# Minibinder design against a Halobacteriales UPF0098 family protein

Target, the UPF0098 family protein: MRRRELVAALPAVLSAGCTIGGEPERAGENDFSVALPGLEDGLLPERYTCDGTGESPPLRIEGVPDAAESIAVIGEWLRGYTPQTIWLLWGVPATDPLELPAGIPDRERLDSPEGASQGLNGGGTVGYRSPCHETADDQAYRFIAHALPERLDLAPGADRDAFDDAIERDLSAVSSTSLRVRYERFPEERSS

Starting binder: VTIIEKIKKIIIKILKIIMKKIQYILDKIDEEIQKNGKFTKEQLRIELILNRILRKIEYILRQL

Predicted starting complex, target first:
Amino acid sequence: MRRRELVAALPAVLSAGCTIGGEPERAGENDFSVALPGLEDGLLPERYTCDGTGESPPLRIEGVPDAAESIAVIGEWLRGYTPQTIWLLWGVPATDPLELPAGIPDRERLDSPEGASQGLNGGGTVGYRSPCHETADDQAYRFIAHALPERLDLAPGADRDAFDDAIERDLSAVSSTSLRVRYERFPEERSS
Amino acid sequence: VTIIEKIKKIIIKILKIIMKKIQYILDKIDEEIQKNGKFTKEQLRIELILNRILRKIEYILRQL
Repeated sequence: MRRRELVAALPAVLSAGCTIGGEPERAGENDFSVALPGLEDGLLPERYTCDGTGESPPLRIEGVPDAAESIAVIGEWLRGYTPQTIWLLWGVPATDPLELPAGIPDRERLDSPEGASQGLNGGGTVGYRSPCHETADDQAYRFIAHALPERLDLAPGADRDAFDDAIERDLSAVSSTSLRVRYERFPEERSS
Repeated sequence: VTIIEKIKKIIIKILKIIMKKIQYILDKIDEEIQKNGKFTKEQLRIELILNRILRKIEYILRQL
């Protein structure tokens, strides 16, 4: 006859192990990071490009400094002489971890994340501009996260120069991290 | 008119050379940020300055 108490004890031990694994401390200020859920081999999923729905990606931001009250995000296309802005988002309430959902709407003012704002991308529109380079190649994109002690003093719909001016005013108090991703396009191959 | 066009071509060539040098510096900074996963304050300041210069040069090139 098998002992039911031994079987029940194994699940309880595993549950206790999960509780112990809640140790506080690899998520400090020195571990400030940004990740994109679903990223494999650094490849941006099609869903967040013009080959899919073109919605903004989810972002997981961890190790947010204790002093931070807001998060700002920049998306960039790293091609040509000047990086092209694909996304400006700021005024996101800082939490640790911070989980930004996919599909943030193209508005200057957001209800969710509460109090957040978006600015002009390099195409002259508000919100996320999905990657859509015309060449059949790999191209690099970057998401930057800034942690700030208070919300940027910046009007909704601001452009990149205004955003950078706002960051520069508080530069000594800004912590920053980035994630580089690849986007492969094969326009001719996809049409066949 | 012709002299003006020759001067414009020289200016464009010089500006593109400057942009390539700035892009090289920014690429090296980005490589270092990728290794460390985060910016130093000096790297952030340099990126802000150099990217603004690049945007100004692009504006000038559009006027030519």

All structures and binding effects described here are predicted by computation, not measured in a laboratory.

Round 1. The binder changes D to Q at position 30, I to A at 33 and R to K at 52. D30 forms salt bridges with target R142 and R180, I33 grazes the target, and R52 pairs with target D165 and E168. Predicted affinity decreases sharply, so the starting design remains the parent. Q30 only hydrogen-bonds to R142, A33 has no steady contact and K52 keeps only D165. Lost charge pairing is a likely cause.

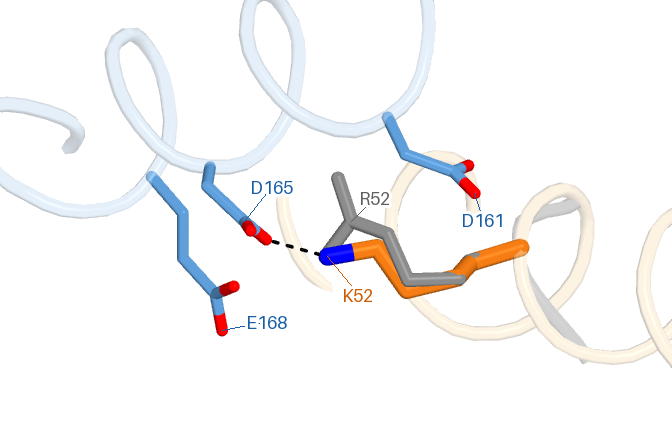
R to K at 52 near target D161, D165 and E168, with the old side chain gray, the new one orange and target residues blue. Dashes in these pictures mark polar contacts in a single prediction; the discussion ignores those that don't recur across predictions.

Round 2. The substitutions are Q to N at position 23, F to R at 39 and R to L at the charge-paired 52. Q23 rests on target Y81, while F39 lies against target I144, S176 and T177. The calculation disfavors this set. The binder docks differently: N23 hydrogen-bonds to Y81's backbone and L52 meets target E168 and L171, but R39 makes only glancing contacts, perhaps costing the loop its anchor.

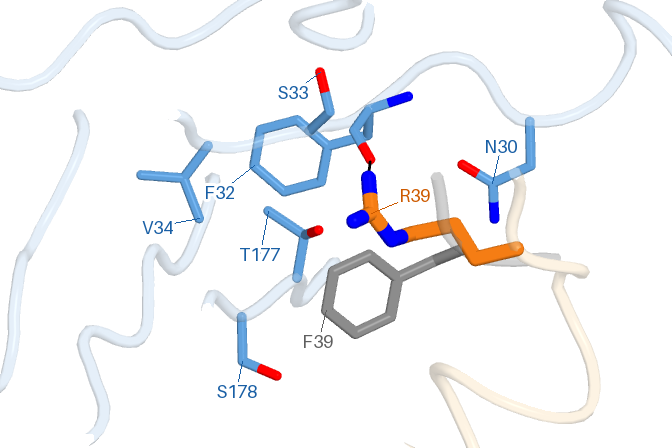
F to R at 39, with target N30, F32, S33, V34, T177 and S178.

Round 3. The binder's loop takes K to N at position 38 and F to Y at 39. K38 only brushes the target, and F39 pairs its backbone with target S176. This design is predicted to bind more tightly and becomes the parent. N38 contacts target N30 and hydrogen-bonds to the backbone of target F32. Y39 keeps the backbone pairing and trades target I144 for S178. Either residue may seat the loop better.

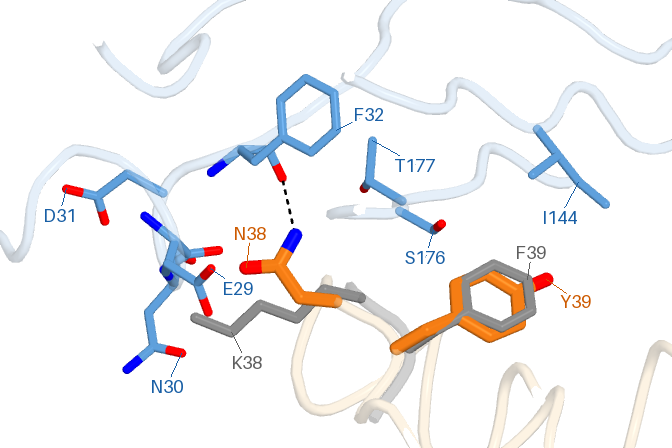
F to Y at 39 and K to N at 38, with target residues including N30, F32, S176 and T177.

Round 4. Helix 2 receives R to H at position 45, L to E at 54 and E to R at 58. R45 leans on target L171, L54 and E58 on target T82, and E58 hydrogen-bonds to target Q84. The result is far inferior by the score and is dropped. H45 adds a hydrogen bond to target E168, but E54 and R58 scarcely reach T82, suggesting that packing there matters.

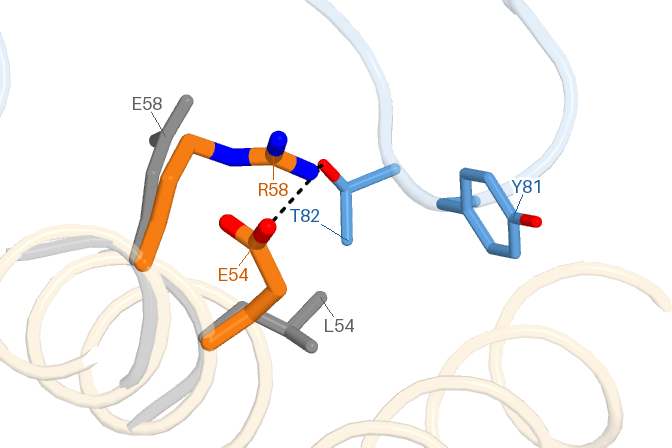
E to R at 58 and L to E at 54, with target Y81 and T82.

Round 5. The sole substitution is Q to S at position 23, where the helix 1 glutamine touches target Y81 and hydrogen-bonds to the backbone of target G80. Predicted affinity increases, and S23 is carried forward. Serine still touches Y81 and now bonds to that residue's backbone. A short polar side chain probably fits this close approach with less flexibility to lose.

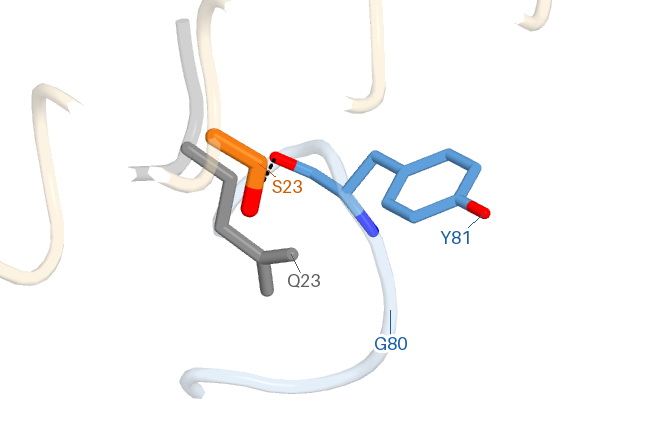
Q to S at 23, with target G80 and Y81.

Round 6. This round tries N to R at position 51, which skims target P83, and L to I at 61, which has no steady contact. The pair is predicted to bind more weakly and is discarded. I61 stays clear of the target. R51 forms a salt bridge with target E76 but also approaches target R142 and R160, where repulsion may outweigh the gain.

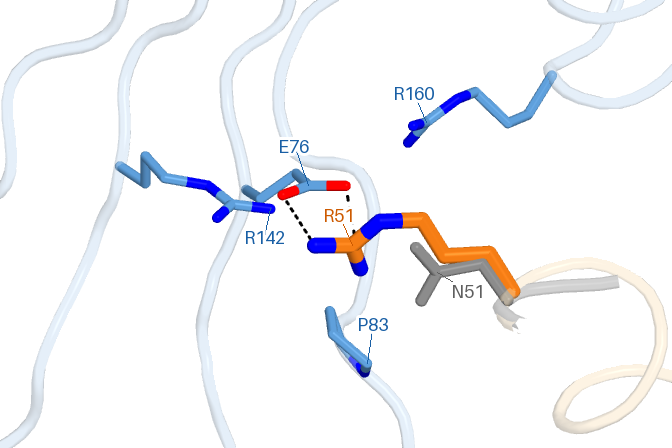
N to R at 51, with target E76, P83, R142 and R160.

Round 7. The substitutions are S to V at position 23, L to W at 54 and R to W at 55. S23 bonds to target Y81, L54 touches target T82, and R55 pairs with target D161 and D164. The calculation strongly disfavors them, and the parent stands. The pose shifts, and binder M19 and K20 leave Y81. W54 contacts Y81 and T82, but V23 loses the hydrogen bond and W55 the salt bridges, which added bulk apparently cannot replace.

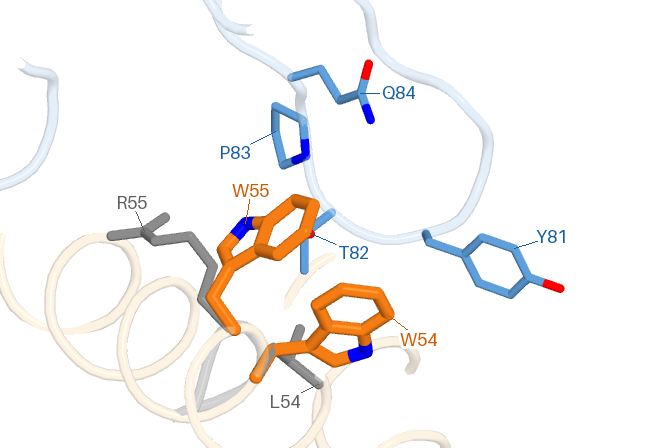
R to W at 55 and L to W at 54, with target Y81, T82, P83 and Q84.

Round 8. N to R at position 51, beside target P83, is combined with I to K at 17 and E to D at 31, where neither old residue has a steady contact. The design is inferior by the score and is set aside. K17 has no steady partner, and binder D31 gains a salt bridge with target R180. R51 again sits near like charges, possibly masking any benefit.

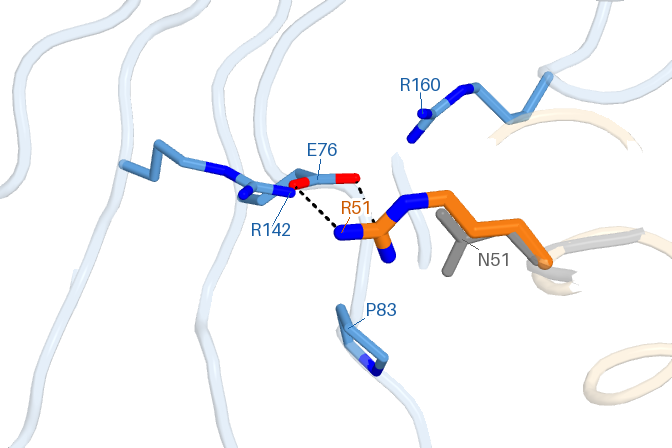
N to R at 51 beside target E76, P83, R142 and R160.

Round 9. D to E at position 30, the partner of target R142 and R180, accompanies N to R at 51, near target P83. Predicted affinity decreases steeply, leaving the parent in place. E30 holds only R180, and R51 lies near R142 without bridging to target E76. The larger drop than in rounds 6 and 8 suggests that length matters at 30 as well as charge.

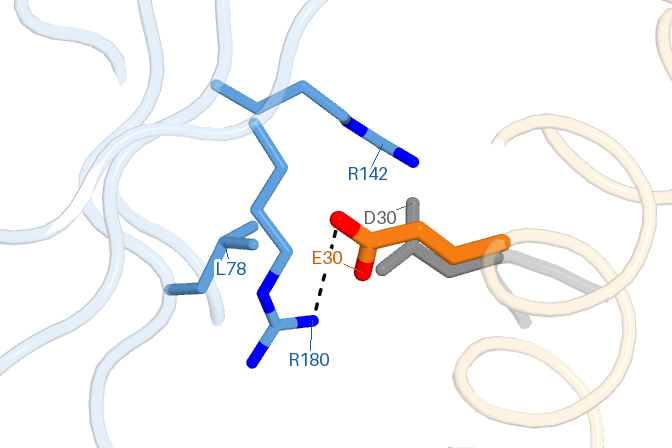
D to E at 30, with target L78, R142 and R180.

Round 10. The binder takes D to R at position 30 and L to D at 44. D30 pairs with the target arginines, and L44 nestles against target L171 and V174. This variant is predicted to bind much more weakly and is not kept. In a different pose, R30 bonds to the backbone of target G80, and D44 to target R142 and S178. Reversing a paired charge and putting an acid on a hydrophobic patch are both plausible causes.

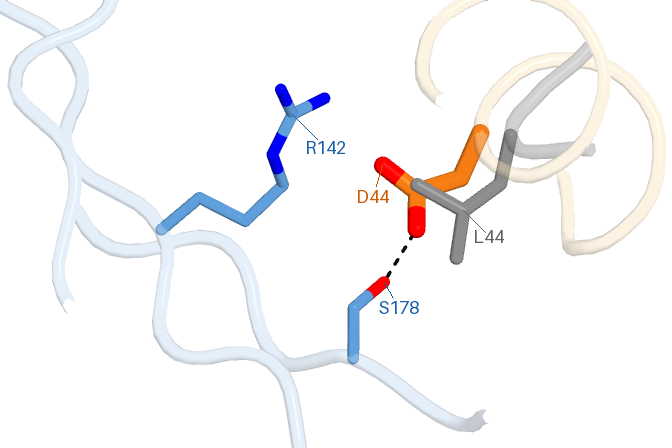
L to D at 44, with target R142 and S178.

Round 11. The substitutions are Q to E at position 34, Y to F at 39 and L to Y at 44. Q34 hydrogen-bonds to target S178, Y39 covers target S176 to S178, and L44 meets target L171 and V174. The set is far inferior by the score and is dropped. E34 pairs with target R180 while binder D30 loses it, hinting at competition. F39 returns to target I144, and the bulkier Y44 reaches target H146 and I167 but leaves V174.

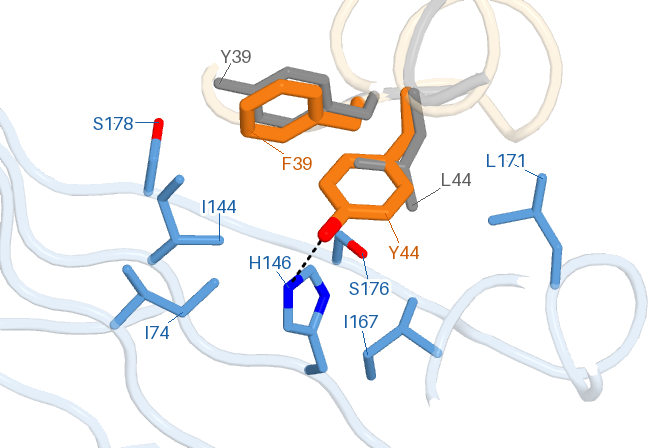
Y to F at 39 and L to Y at 44, with target residues including I144, H146, I167 and L171.

Round 12. N to R at position 51 is tested alone, replacing a light contact with target P83. The calculation disfavors it, so N51 stays. R51 again bridges to target E76 while close to target R142 and R160. Arginine by itself thus carries a predicted penalty, probably from crowding positive charges.

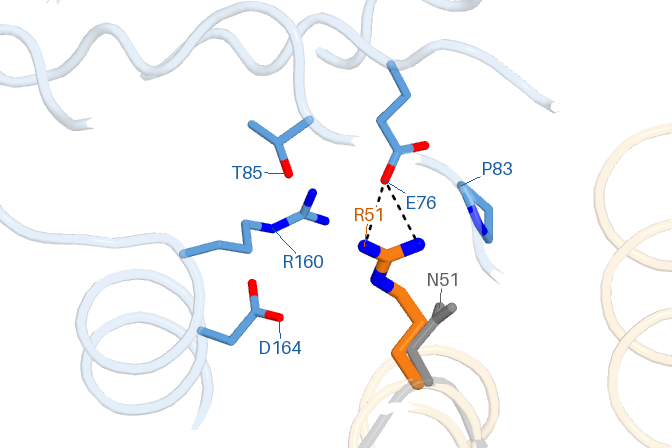
N to R at 51, with target E76, P83, T85, R160 and D164.

Round 13. The substitutions are M to W at position 19, against target Y81, and K to E at 41, against target S172. Predicted affinity is essentially unchanged, and the parent is retained. W19 adds a hydrogen bond to target T82, and E41 also touches target L171. Both sites appear tolerant, though opposite effects could cancel.

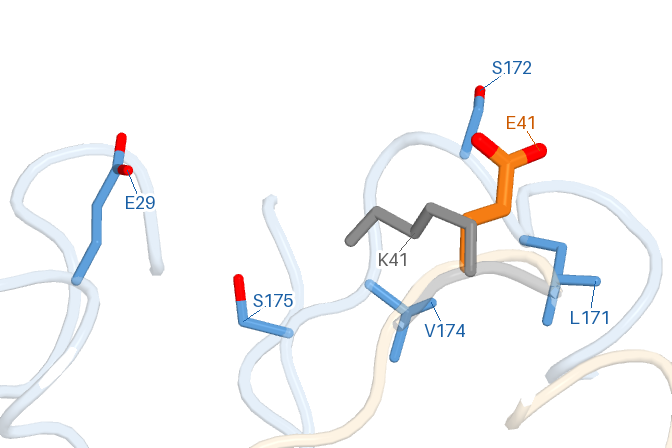
K to E at 41, with target E29, L171, S172, V174 and S175.

Round 14. K to R at position 20 alters another contact with target Y81. The two designs are about level by the score, so K20 stays. R20 touches the same tyrosine, and either long basic side chain seems to serve.

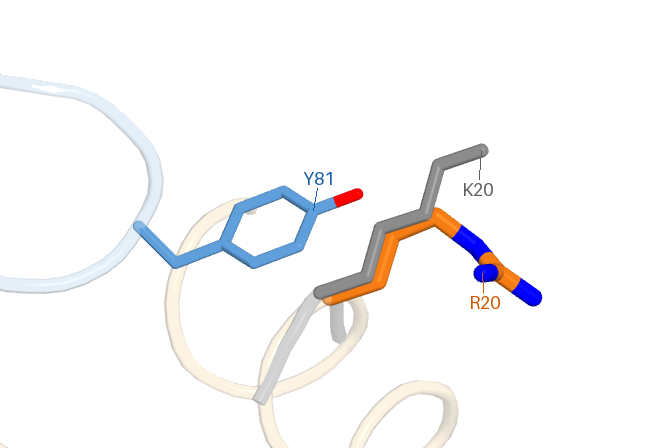
K to R at 20, with target Y81.

Round 15. This round tries S to K at position 23, Q to D at 34 and Y to Q at 39, whose old residues hydrogen-bond to target Y81, S178 and S176, respectively. The design is predicted to bind far more weakly and is discarded. The pose shifts: K23 only rests on Y81, D34 has no steady contact, and Q39 bonds to target S178 and R180 instead. Binder D30 also loses target R142. Several anchors seem to loosen together.

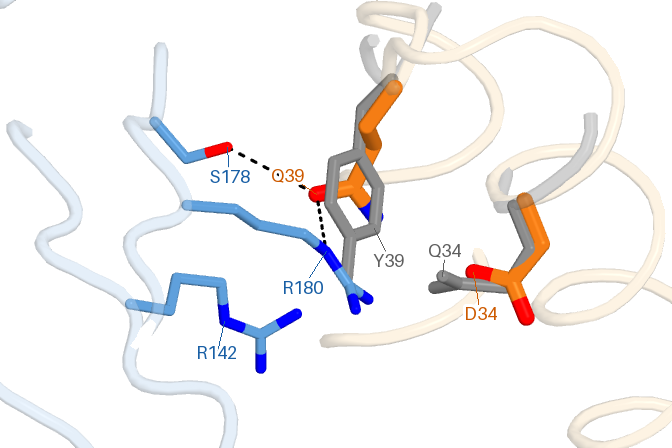
Y to Q at 39 and Q to D at 34, with target R142, S178 and R180.

Round 16. The substitutions are K to P at position 21, E to D at 31 and E to D at 58. Of the old residues, only E58 has a steady contact, with target T82. The calculation favors this design, which becomes the parent. D58 keeps T82, binder D31 pairs with target R180, and binder Q34 gains target L179 and R180's backbone. A firmer hold around R180 may explain the gain, though no substitution is isolated. Contacts reveal no role for P21, and proline usually strains a helix.

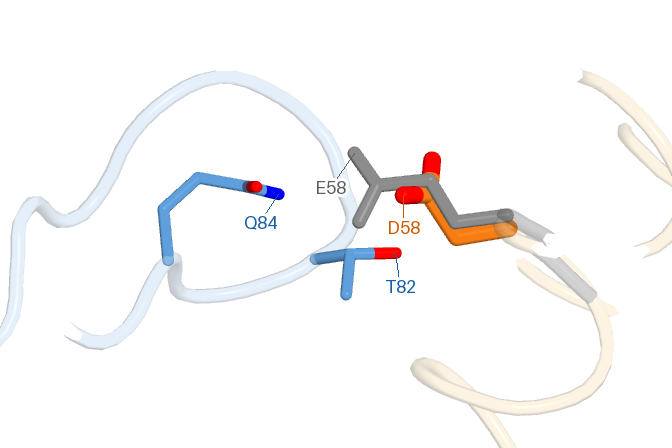
E to D at 58, with target T82 and Q84.

The round 16 design is the best overall and is far superior to the start by the score. It carries P21, S23, D31, N38, Y39 and D58.

Final binder: VTIIEKIKKIIIKILKIIMKPISYILDKIDDEIQKNGNYTKEQLRIELILNRILRKIDYILRQL

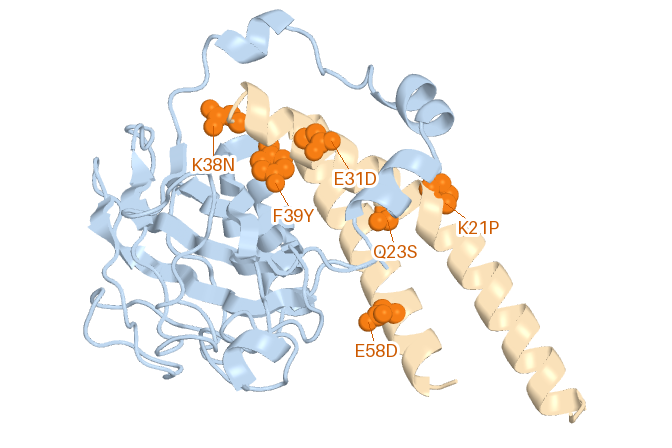
The final complex, with the target pale blue, the binder pale orange and side chains that differ from the start as orange spheres.

Against this target, the predictions favor aspartate at binder position 30 facing target R142 and R180, supported by binder D31 and Q34. They favor a small polar residue at 23 beside target Y81, and a loop with asparagine at 38 and an aromatic residue at 39 along target S176 to S178. On helix 2, the favored designs keep leucines at 44 and 54 against target L171, V174 and T82, and arginines at 52 and 55 facing target D161, D164 and D165. Most of these preferences are inferred from combined substitutions.

The predictions argue most directly against arginine at 51, despite the salt bridge it can form. They also disfavor designs that lengthen, neutralize or reverse the acid at 30, remove the ring at 39, or put charge or bulk at 44 and 54.